# Designing a nanobody against YoeB

How can a binder cover oily side chains when charged ones sit among them? The site on the putative mRNA interferase YoeB posed this problem, mixing hydrophobic residues with lysines and glutamates across strands, loops and short helices. Every structure and binding effect described here was computed, not measured.

Target sequence: MSLYNLKFTKKSFKDFQKLKSEKLDNKARKLWTELKNNPRPISSEKLVGNLKGCYSLRINIKHRLIYEIFEDEKIVLIISLSGHYE

Starting nanobody: DVQLQASGGGSVQAGGSLRLSCVASQNITKFREVGWYRQVPGSQRERVALIYEDVIIYAGSVEGRFTISRDNAKNSIYLQMNNLKPEDSAVYYCRAKGANDYWGQGTQVTVSS

Structure prediction before any mutation:
Amino acid sequence: MSLYNLKFTKKSFKDFQKLKSEKLDNKARKLWTELKNNPRPISSEKLVGNLKGCYSLRINIKHRLIYEIFEDEKIVLIISLSGHYE
Amino acid sequence: DVQLQASGGGSVQAGGSLRLSCVASQNITKFREVGWYRQVPGSQRERVALIYEDVIIYAGSVEGRFTISRDNAKNSIYLQMNNLKPEDSAVYYCRAKGANDYWGQGTQVTVSS
Repeated sequence: MSLYNLKFTKKSFKDFQKLKSEKLDNKARKLWTELKNNPRPISSEKLVGNLKGCYSLRINIKHRLIYEIFEDEKIVLIISLSGHYE
Repeated sequence: DVQLQASGGGSVQAGGSLRLSCVASQNITKFREVGWYRQVPGSQRERVALIYEDVIIYAGSVEGRFTISRDNAKNSIYLQMNNLKPEDSAVYYCRAKGANDYWGQGTQVTVSS
């Protein structure tokens, strides 16, 4: 299985700092590391509406990892790591 | 509705350069994604380059030769194309995507060997 390269928006970087303060940083790292090998795990949800084309993985009850897959480029773009993304 | 006007195409010889421009009728900072696609007759449009907020992504075939940029004050998106090859010949379309998906009318790029 080909590895995907991760890219992070500024928002996701800022969100990660918030997750560190809540001691959720290792859980977030585990989730996005899995996306490098399998960008469509069973637990991921396709988003609709304004975020159509993006995917969501739950970090905990408060936070989700929002990302998009660029297949041809082999990139997973991490968009957000904080809050329920609307 | 948002209007996108693409320009700057033309004919050049291989190794040459062109700069494409796309002017939006509204503030482009509202769009999650802006970028350039291209299409050869009989094929699907393919992604060339995009800006997603602060992240830039290029197609492998153009990386190192093309540079996407934007000027939010001018509501404009640019594609600087250097070291052009015949296989870069296509109609180039700008795109702005957010809640809605908007496309420019296209500008023809023709690269002769």

Numbering runs sequentially along each chain, without an antibody scheme. Initially, the binder's CDR2 lay against the target's Lys7, Thr9, Lys10, Phe70, Glu73, Ile75, Leu77 and Ile79. CDR1 and CDR3 reached target Asn50, while framework Arg47 paired with target Glu73. Each design was built from, and compared with, the best so far, called the incumbent.

## Leucine 50 to arginine

This CDR2 variant was predicted to associate with YoeB less readily than the starting design. Arg50 kept the leucine's packing on target Phe70 and added a salt bridge to target Glu73. Hydrogen bonds appeared to target Glu68 and Lys7, while binder Ala99 lost its bond to target Asn50. Perhaps stripping water from a charge beside an aromatic ring cost more than the new bonds repaid.

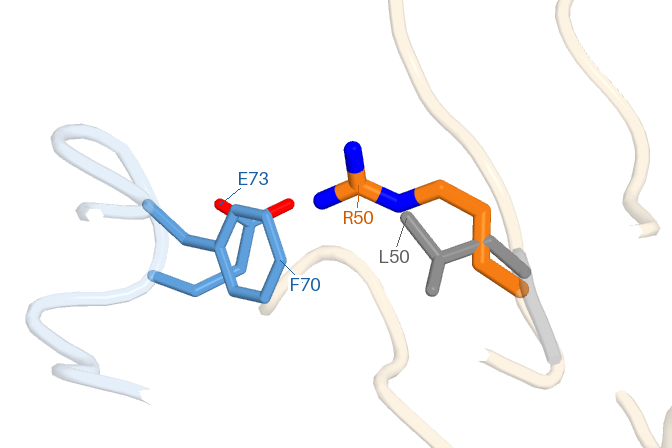
Leucine 50 to arginine, with the old side chain gray, the new one orange, and target Phe70 and Glu73 blue. The close-ups each come from a single predicted structure, whose polar contacts are dashed; a bond that most other predictions lack is treated as absent in the text.

## Arginine 32 to leucine and isoleucine 57 to serine

With these swaps, predicted association deteriorated sharply. In CDR1, Arg32 had hydrogen-bonded to the backbone of target Asn50; in CDR2, Ile57 had rested against target Phe70, Glu73 and Ile75. The variant could not be placed reliably. Losing either the hydrogen-bond donor or the hydrophobic bulk might have been responsible.

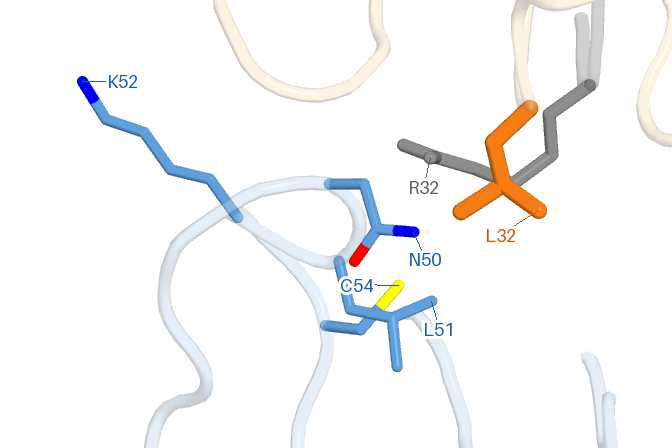
Arginine 32 to leucine near target Asn50, Leu51 and Lys52.

## Tyrosine 52 to tryptophan

This CDR2 variant was expected to bind more strongly, and became the incumbent. Tyr52 had covered target Leu77 and Ile79. Trp52 also reached Thr9 and hydrogen-bonded to Glu68, suggesting that the larger ring and its NH suited a hydrophobic patch with an acidic edge. Binder Ile57 gained contact with target Lys7, although binder Ala99 lost its bond to target Asn50.

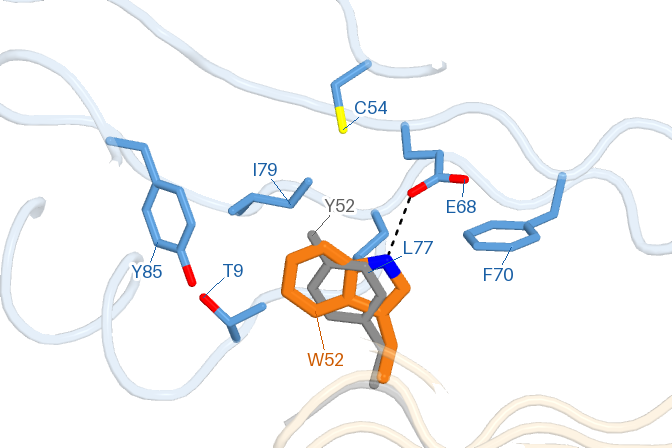
Tyrosine 52 to tryptophan among target Thr9, Glu68, Leu77 and Ile79.

## Tyrosine 58 to phenylalanine and lysine 97 to arginine

Introduced together, these swaps improved predicted binding, and both were kept. Either ring at CDR2 position 58 only grazed target Glu73. In CDR3, Lys97 had brushed target Lys52, whereas Arg97 formed a salt bridge with target Glu68. Binder Trp52 also settled against target Phe70. The salt bridge offered a plausible explanation, but neither swap was tested alone.

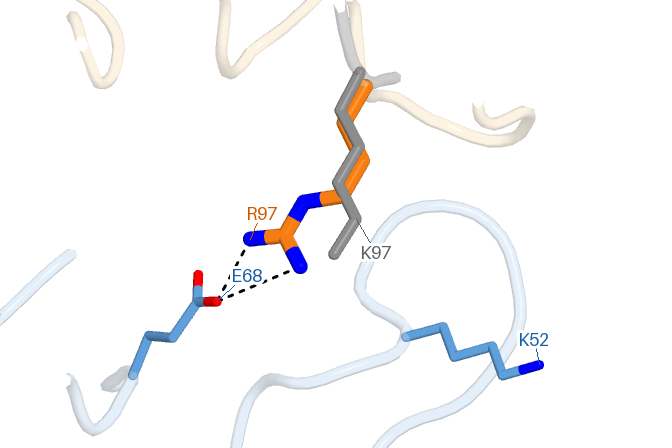
Lysine 97 to arginine beside target Lys52 and Glu68.

## Phenylalanine 58 to histidine

Against the incumbent, this variant ranked lower for predicted binding. Histidine is smaller and more polar than phenylalanine, but both merely skimmed target Glu73, so the contacts left the decline unexplained.

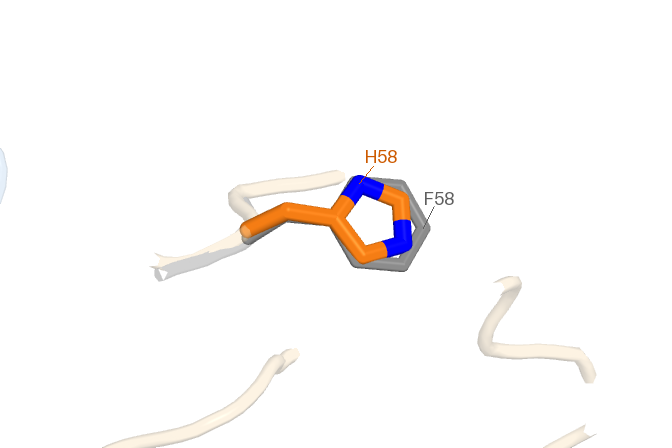
Phenylalanine 58 to histidine, with no target residue close enough to draw.

## Isoleucine 28 to leucine

This CDR1 variant was predicted to associate about as readily as the incumbent, which stayed. Neither isomer touched the target consistently, so moving a methyl branch presumably changed little.

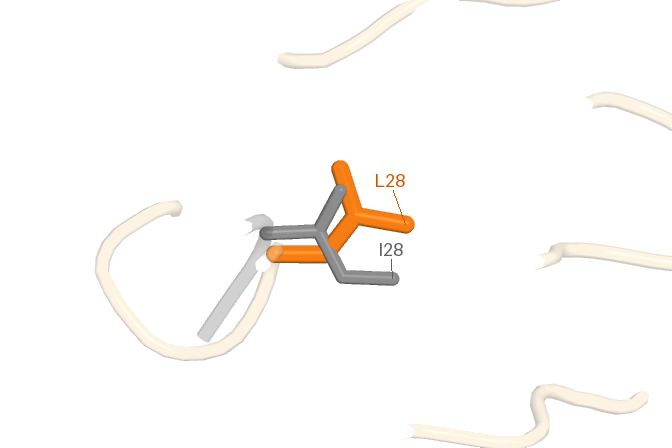
Isoleucine 28 to leucine, with no target residue within drawing range.

## Threonine 29 to leucine and tryptophan 52 to glycine

With this pair, modelled association fell steeply. CDR1 position 29 made no lasting contact either way. Gly52, however, gave up the tryptophan's bond to target Glu68 and its packing on Phe70, Leu77 and Ile79. Binder Val55 also left target Lys7, while binder Arg32 gained a salt bridge to Glu68. Removing the ring was the likelier cause, though that swap was not isolated.

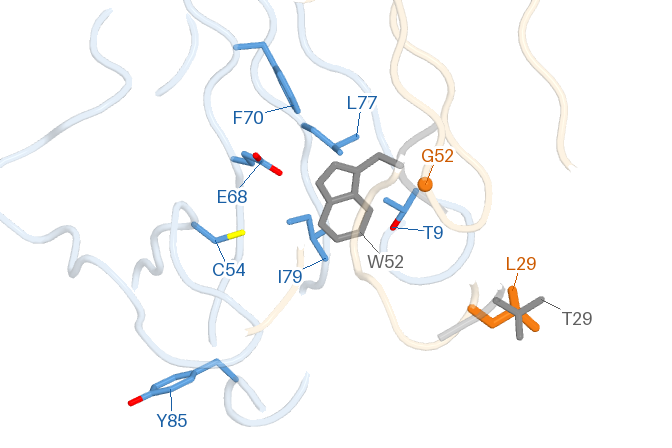
Tryptophan 52 to glycine and threonine 29 to leucine, with target Glu68, Phe70, Leu77 and Ile79.

## Isoleucine 57 to glutamate

This variant was expected to bind far more weakly than the incumbent. Ile57 had nestled against target Phe70, Glu73 and Ile75; with glutamate, no dependable binding geometry emerged. A carboxylate would suit neither the oily neighbours nor the acidic one. Together with the earlier serine variant, this suggested a need for hydrophobic bulk here.

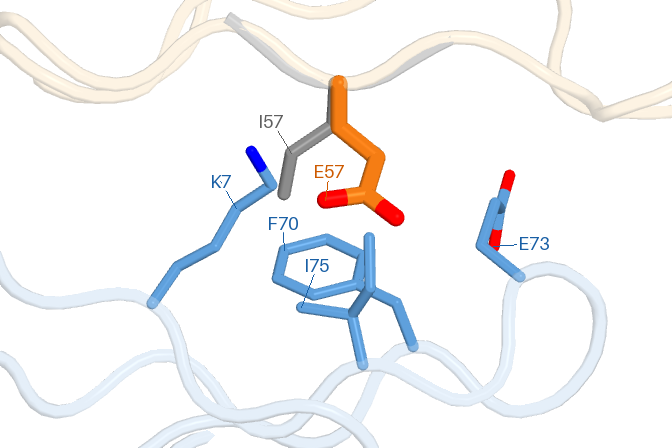
Isoleucine 57 to glutamate, overlaid on the earlier design's pose, near target Lys7, Phe70, Glu73 and Ile75.

## Alanine 59 to glycine

Introduced into CDR2, this swap was neutral for predicted binding and was not kept. Both residues scarcely reached target Glu73, so the methyl group apparently contributed little.

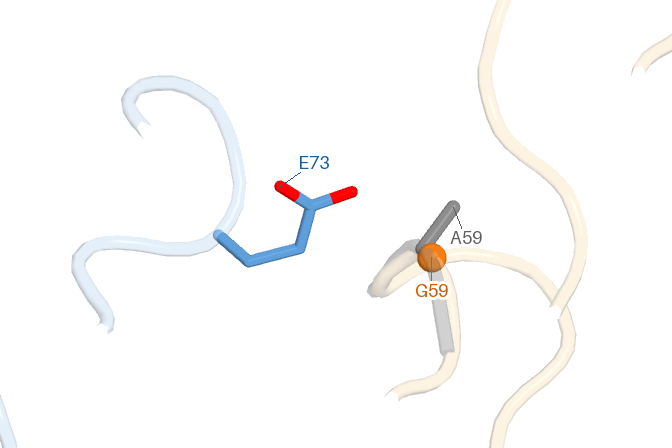
Alanine 59 to glycine near target Glu73.

## Isoleucine 56 to phenylalanine

Set against the incumbent, this CDR2 variant ranked about level for predicted binding and was left aside. Ile56 had brushed target Lys7, whereas Phe56 hydrogen-bonded to it through the backbone, a contact that needs no aromatic ring. Meanwhile, binder Asp54 lost its packing on target Thr9.

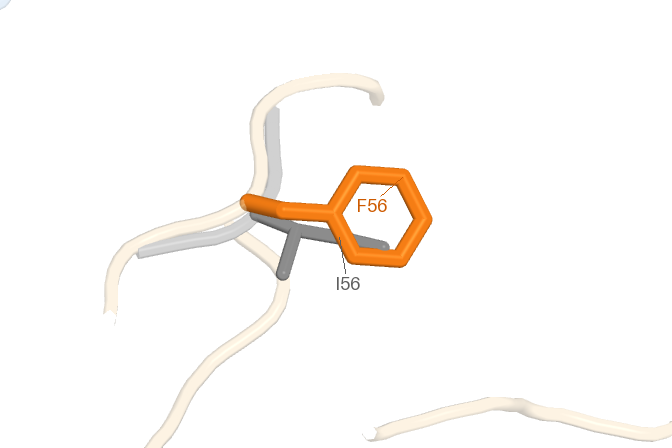
Isoleucine 56 to phenylalanine, with no target residue near enough to show.

## Arginine 32 to tyrosine and isoleucine 56 to valine

This variant was predicted to associate less readily than the incumbent. Arg32 had bonded to the backbone of target Asn50 and Lys52 while leaning on Leu51. Tyr32 retained all but the Lys52 bond, perhaps because a hydroxyl donates fewer hydrogen bonds than a guanidinium group. Val56 grazed target Lys7 as before, and binder Trp52 lost contact with target Phe70. The effects of the swaps could not be separated.

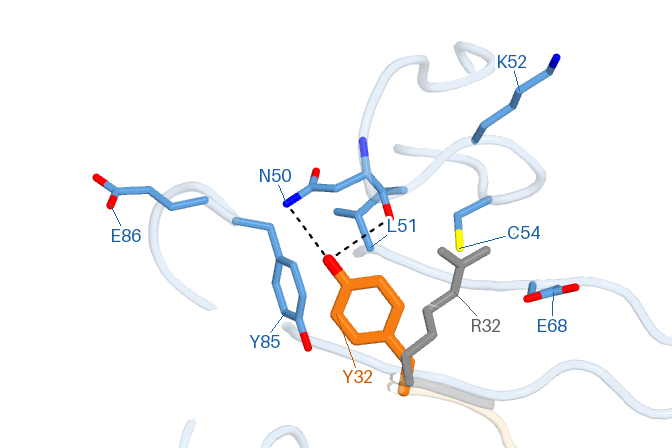
Arginine 32 to tyrosine near target Asn50, Leu51 and Lys52.

## Phenylalanine 58 to tyrosine and alanine 59 to methionine

With these swaps, computed association deteriorated. Both positions remained at the fringe of target Glu73, and the contacts offered no explanation. The result was compatible with a preference for Phe58, but the methionine could equally have been responsible.

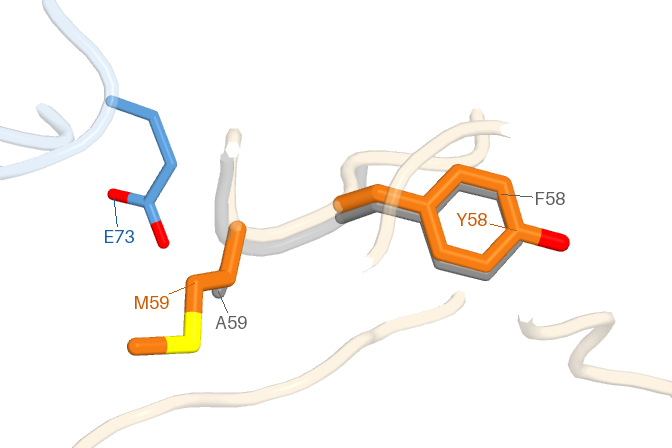
Phenylalanine 58 to tyrosine and alanine 59 to methionine, with target Glu73.

## Aspartate 54 to leucine and glycine 98 to aspartate

This variant was expected to bind much less strongly than the incumbent. In CDR2, Asp54 had lain against target Thr9 and Lys10 and hydrogen-bonded to the Lys10 backbone. In CDR3, Gly98 had just reached target Asn50. The variant's placement was too uncertain to read contacts from. Leucine's lack of a polar side chain, or a new charge replacing flexible glycine, could have been the cause.

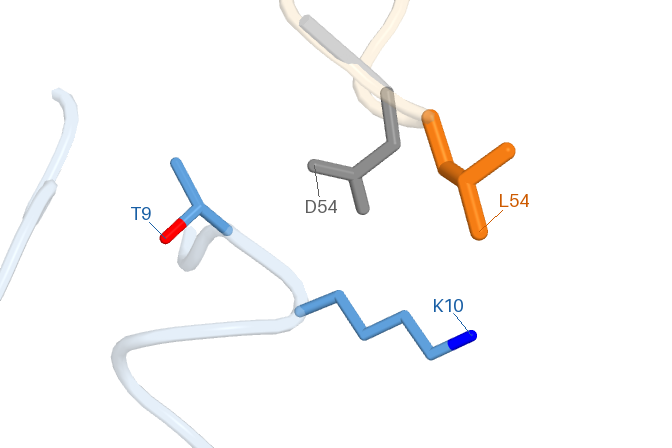
Aspartate 54 to leucine beside target Thr9 and Lys10.

## Aspartate 54 to alanine

Introduced alone, this swap was a large setback for predicted binding. Ala54 kept none of the aspartate's contacts with target Thr9 and Lys10, and binder Trp52 lost its bond to target Glu68. A carboxylate can accept a hydrogen bond from a backbone NH, which neither alanine's nor leucine's side chain can do, so Asp54 probably anchored CDR2.

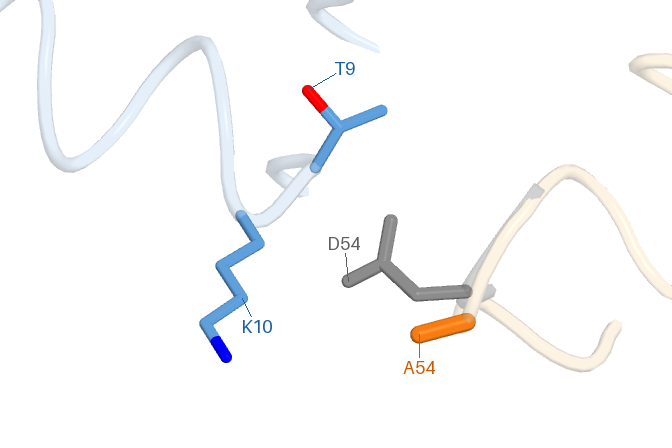
Aspartate 54 to alanine beside target Thr9 and Lys10.

## Glutamate 53 to alanine

Compared with the incumbent, this CDR2 variant ranked higher for predicted binding and replaced it. Glu53 had hydrogen-bonded to target Tyr85, whereas Ala53 made no persistent contact, and binder Trp52 lost its packing on target Phe70. These losses did not explain the gain. Possibly the glutamate's desolvation, or repulsion from target acids, had outweighed its bond.

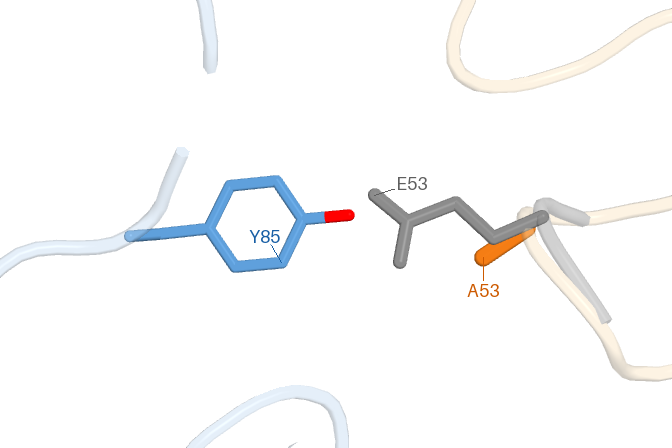
Glutamate 53 to alanine near target Tyr85.

## Isoleucine 28 to leucine and arginine 32 to lysine

This variant was predicted to associate about as readily as the incumbent and was not adopted. Position 28 again made no stable contact. Lys32 kept the arginine's bond to the backbone of target Lys52 but not to Asn50, suggesting that another long, positive donor could serve.

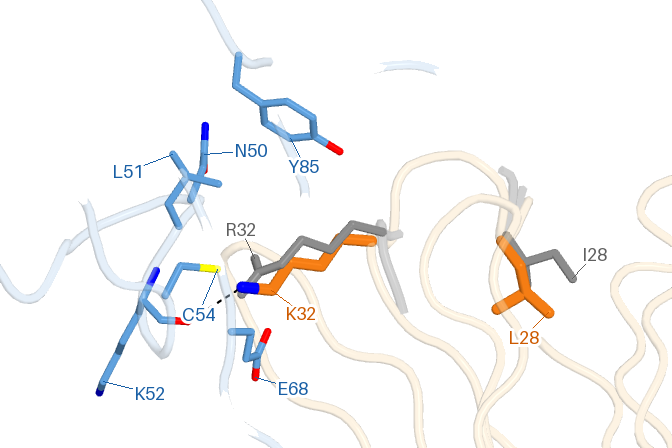
Arginine 32 to lysine and isoleucine 28 to leucine, with target Asn50, Leu51 and Lys52.

## Arginine 32 to lysine and leucine 50 to valine

With this pair, predicted association improved, and both swaps entered the incumbent. This time Lys32 preserved the bonds to both target Asn50 and Lys52. The shorter Val50 only brushed target Phe70, on which leucine had packed. The preceding design hinted that valine made the difference, but it was never tested alone, and the contacts showed no clear reason for the gain.

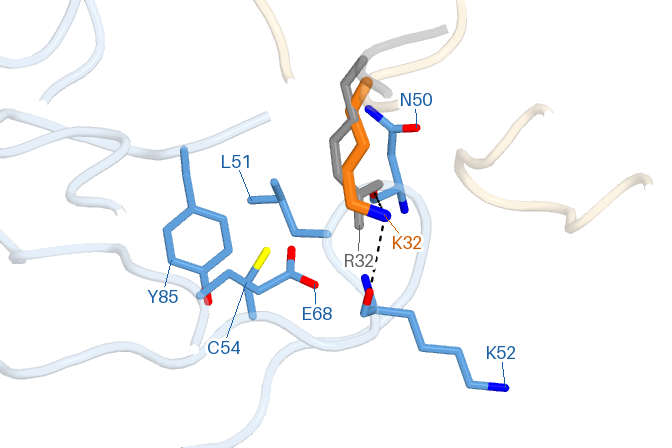
Arginine 32 to lysine near target Asn50, Lys52 and Glu68.

## Lysine 32 to serine

This variant was expected to bind less strongly than the incumbent. Ser32 lost the bonds to the backbone of target Asn50 and Lys52 and found no steady replacement. Serine can donate a hydrogen bond, but it was probably too short to reach the loop.

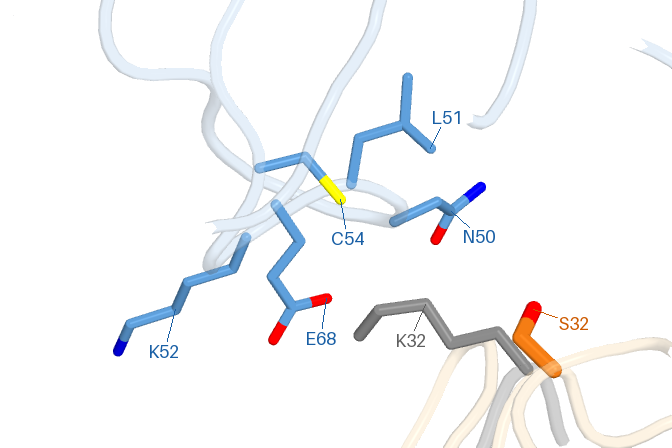
Lysine 32 to serine near target Asn50, Leu51 and Lys52.

## The resulting nanobody

The best design carried arginine 32 to lysine, leucine 50 to valine, tyrosine 52 to tryptophan, glutamate 53 to alanine, tyrosine 58 to phenylalanine and lysine 97 to arginine. Its predicted binding was far better than the start's, and its interface was modelled with confidence.

Final sequence: DVQLQASGGGSVQAGGSLRLSCVASQNITKFKEVGWYRQVPGSQRERVAVIWADVIIFAGSVEGRFTISRDNAKNSIYLQMNNLKPEDSAVYYCRARGANDYWGQGTQVTVSS

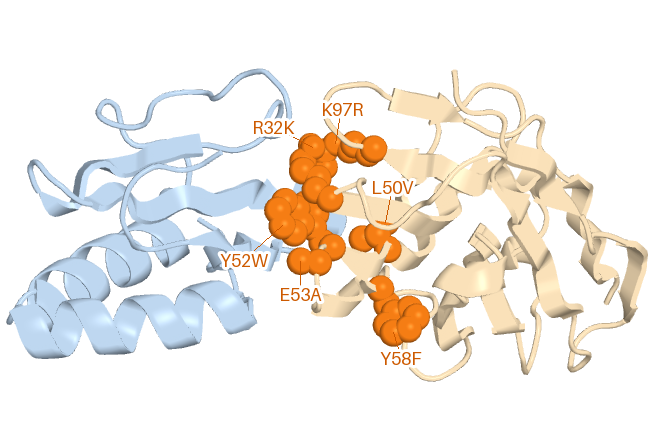
The whole final complex, with the target pale blue, the binder pale orange, and side chains that differ from the start as orange spheres.

## What YoeB asked of a binder

The predictions favored hydrophobic cover from CDR2. Binder Trp52 spanned target Phe70, Leu77 and Ile79 while bonding to Glu68, and binder Ile57 rested on target Phe70, Glu73 and Ile75. Binder Val55, never varied, packed against target Lys7, Thr9 and Leu77.

Around this core, they favored polar groups with suitable reach: binder Asp54 at the backbone of target Lys10, and lysine or arginine at binder position 32 for the backbone of target Asn50 and Lys52. Binder Arg97 and Arg47 paired with target Glu68 and Glu73 respectively, although their separate contributions were not established. Alanine was preferred over glutamate at binder position 53, and phenylalanine over histidine at 58.

The binder changes to avoid, by these predictions, were removing the ring at 52, making 57 polar or acidic, making 54 nonpolar, shortening 32 to serine and placing arginine at 50. An added salt bridge or hydrogen bond did not by itself ensure better predicted binding.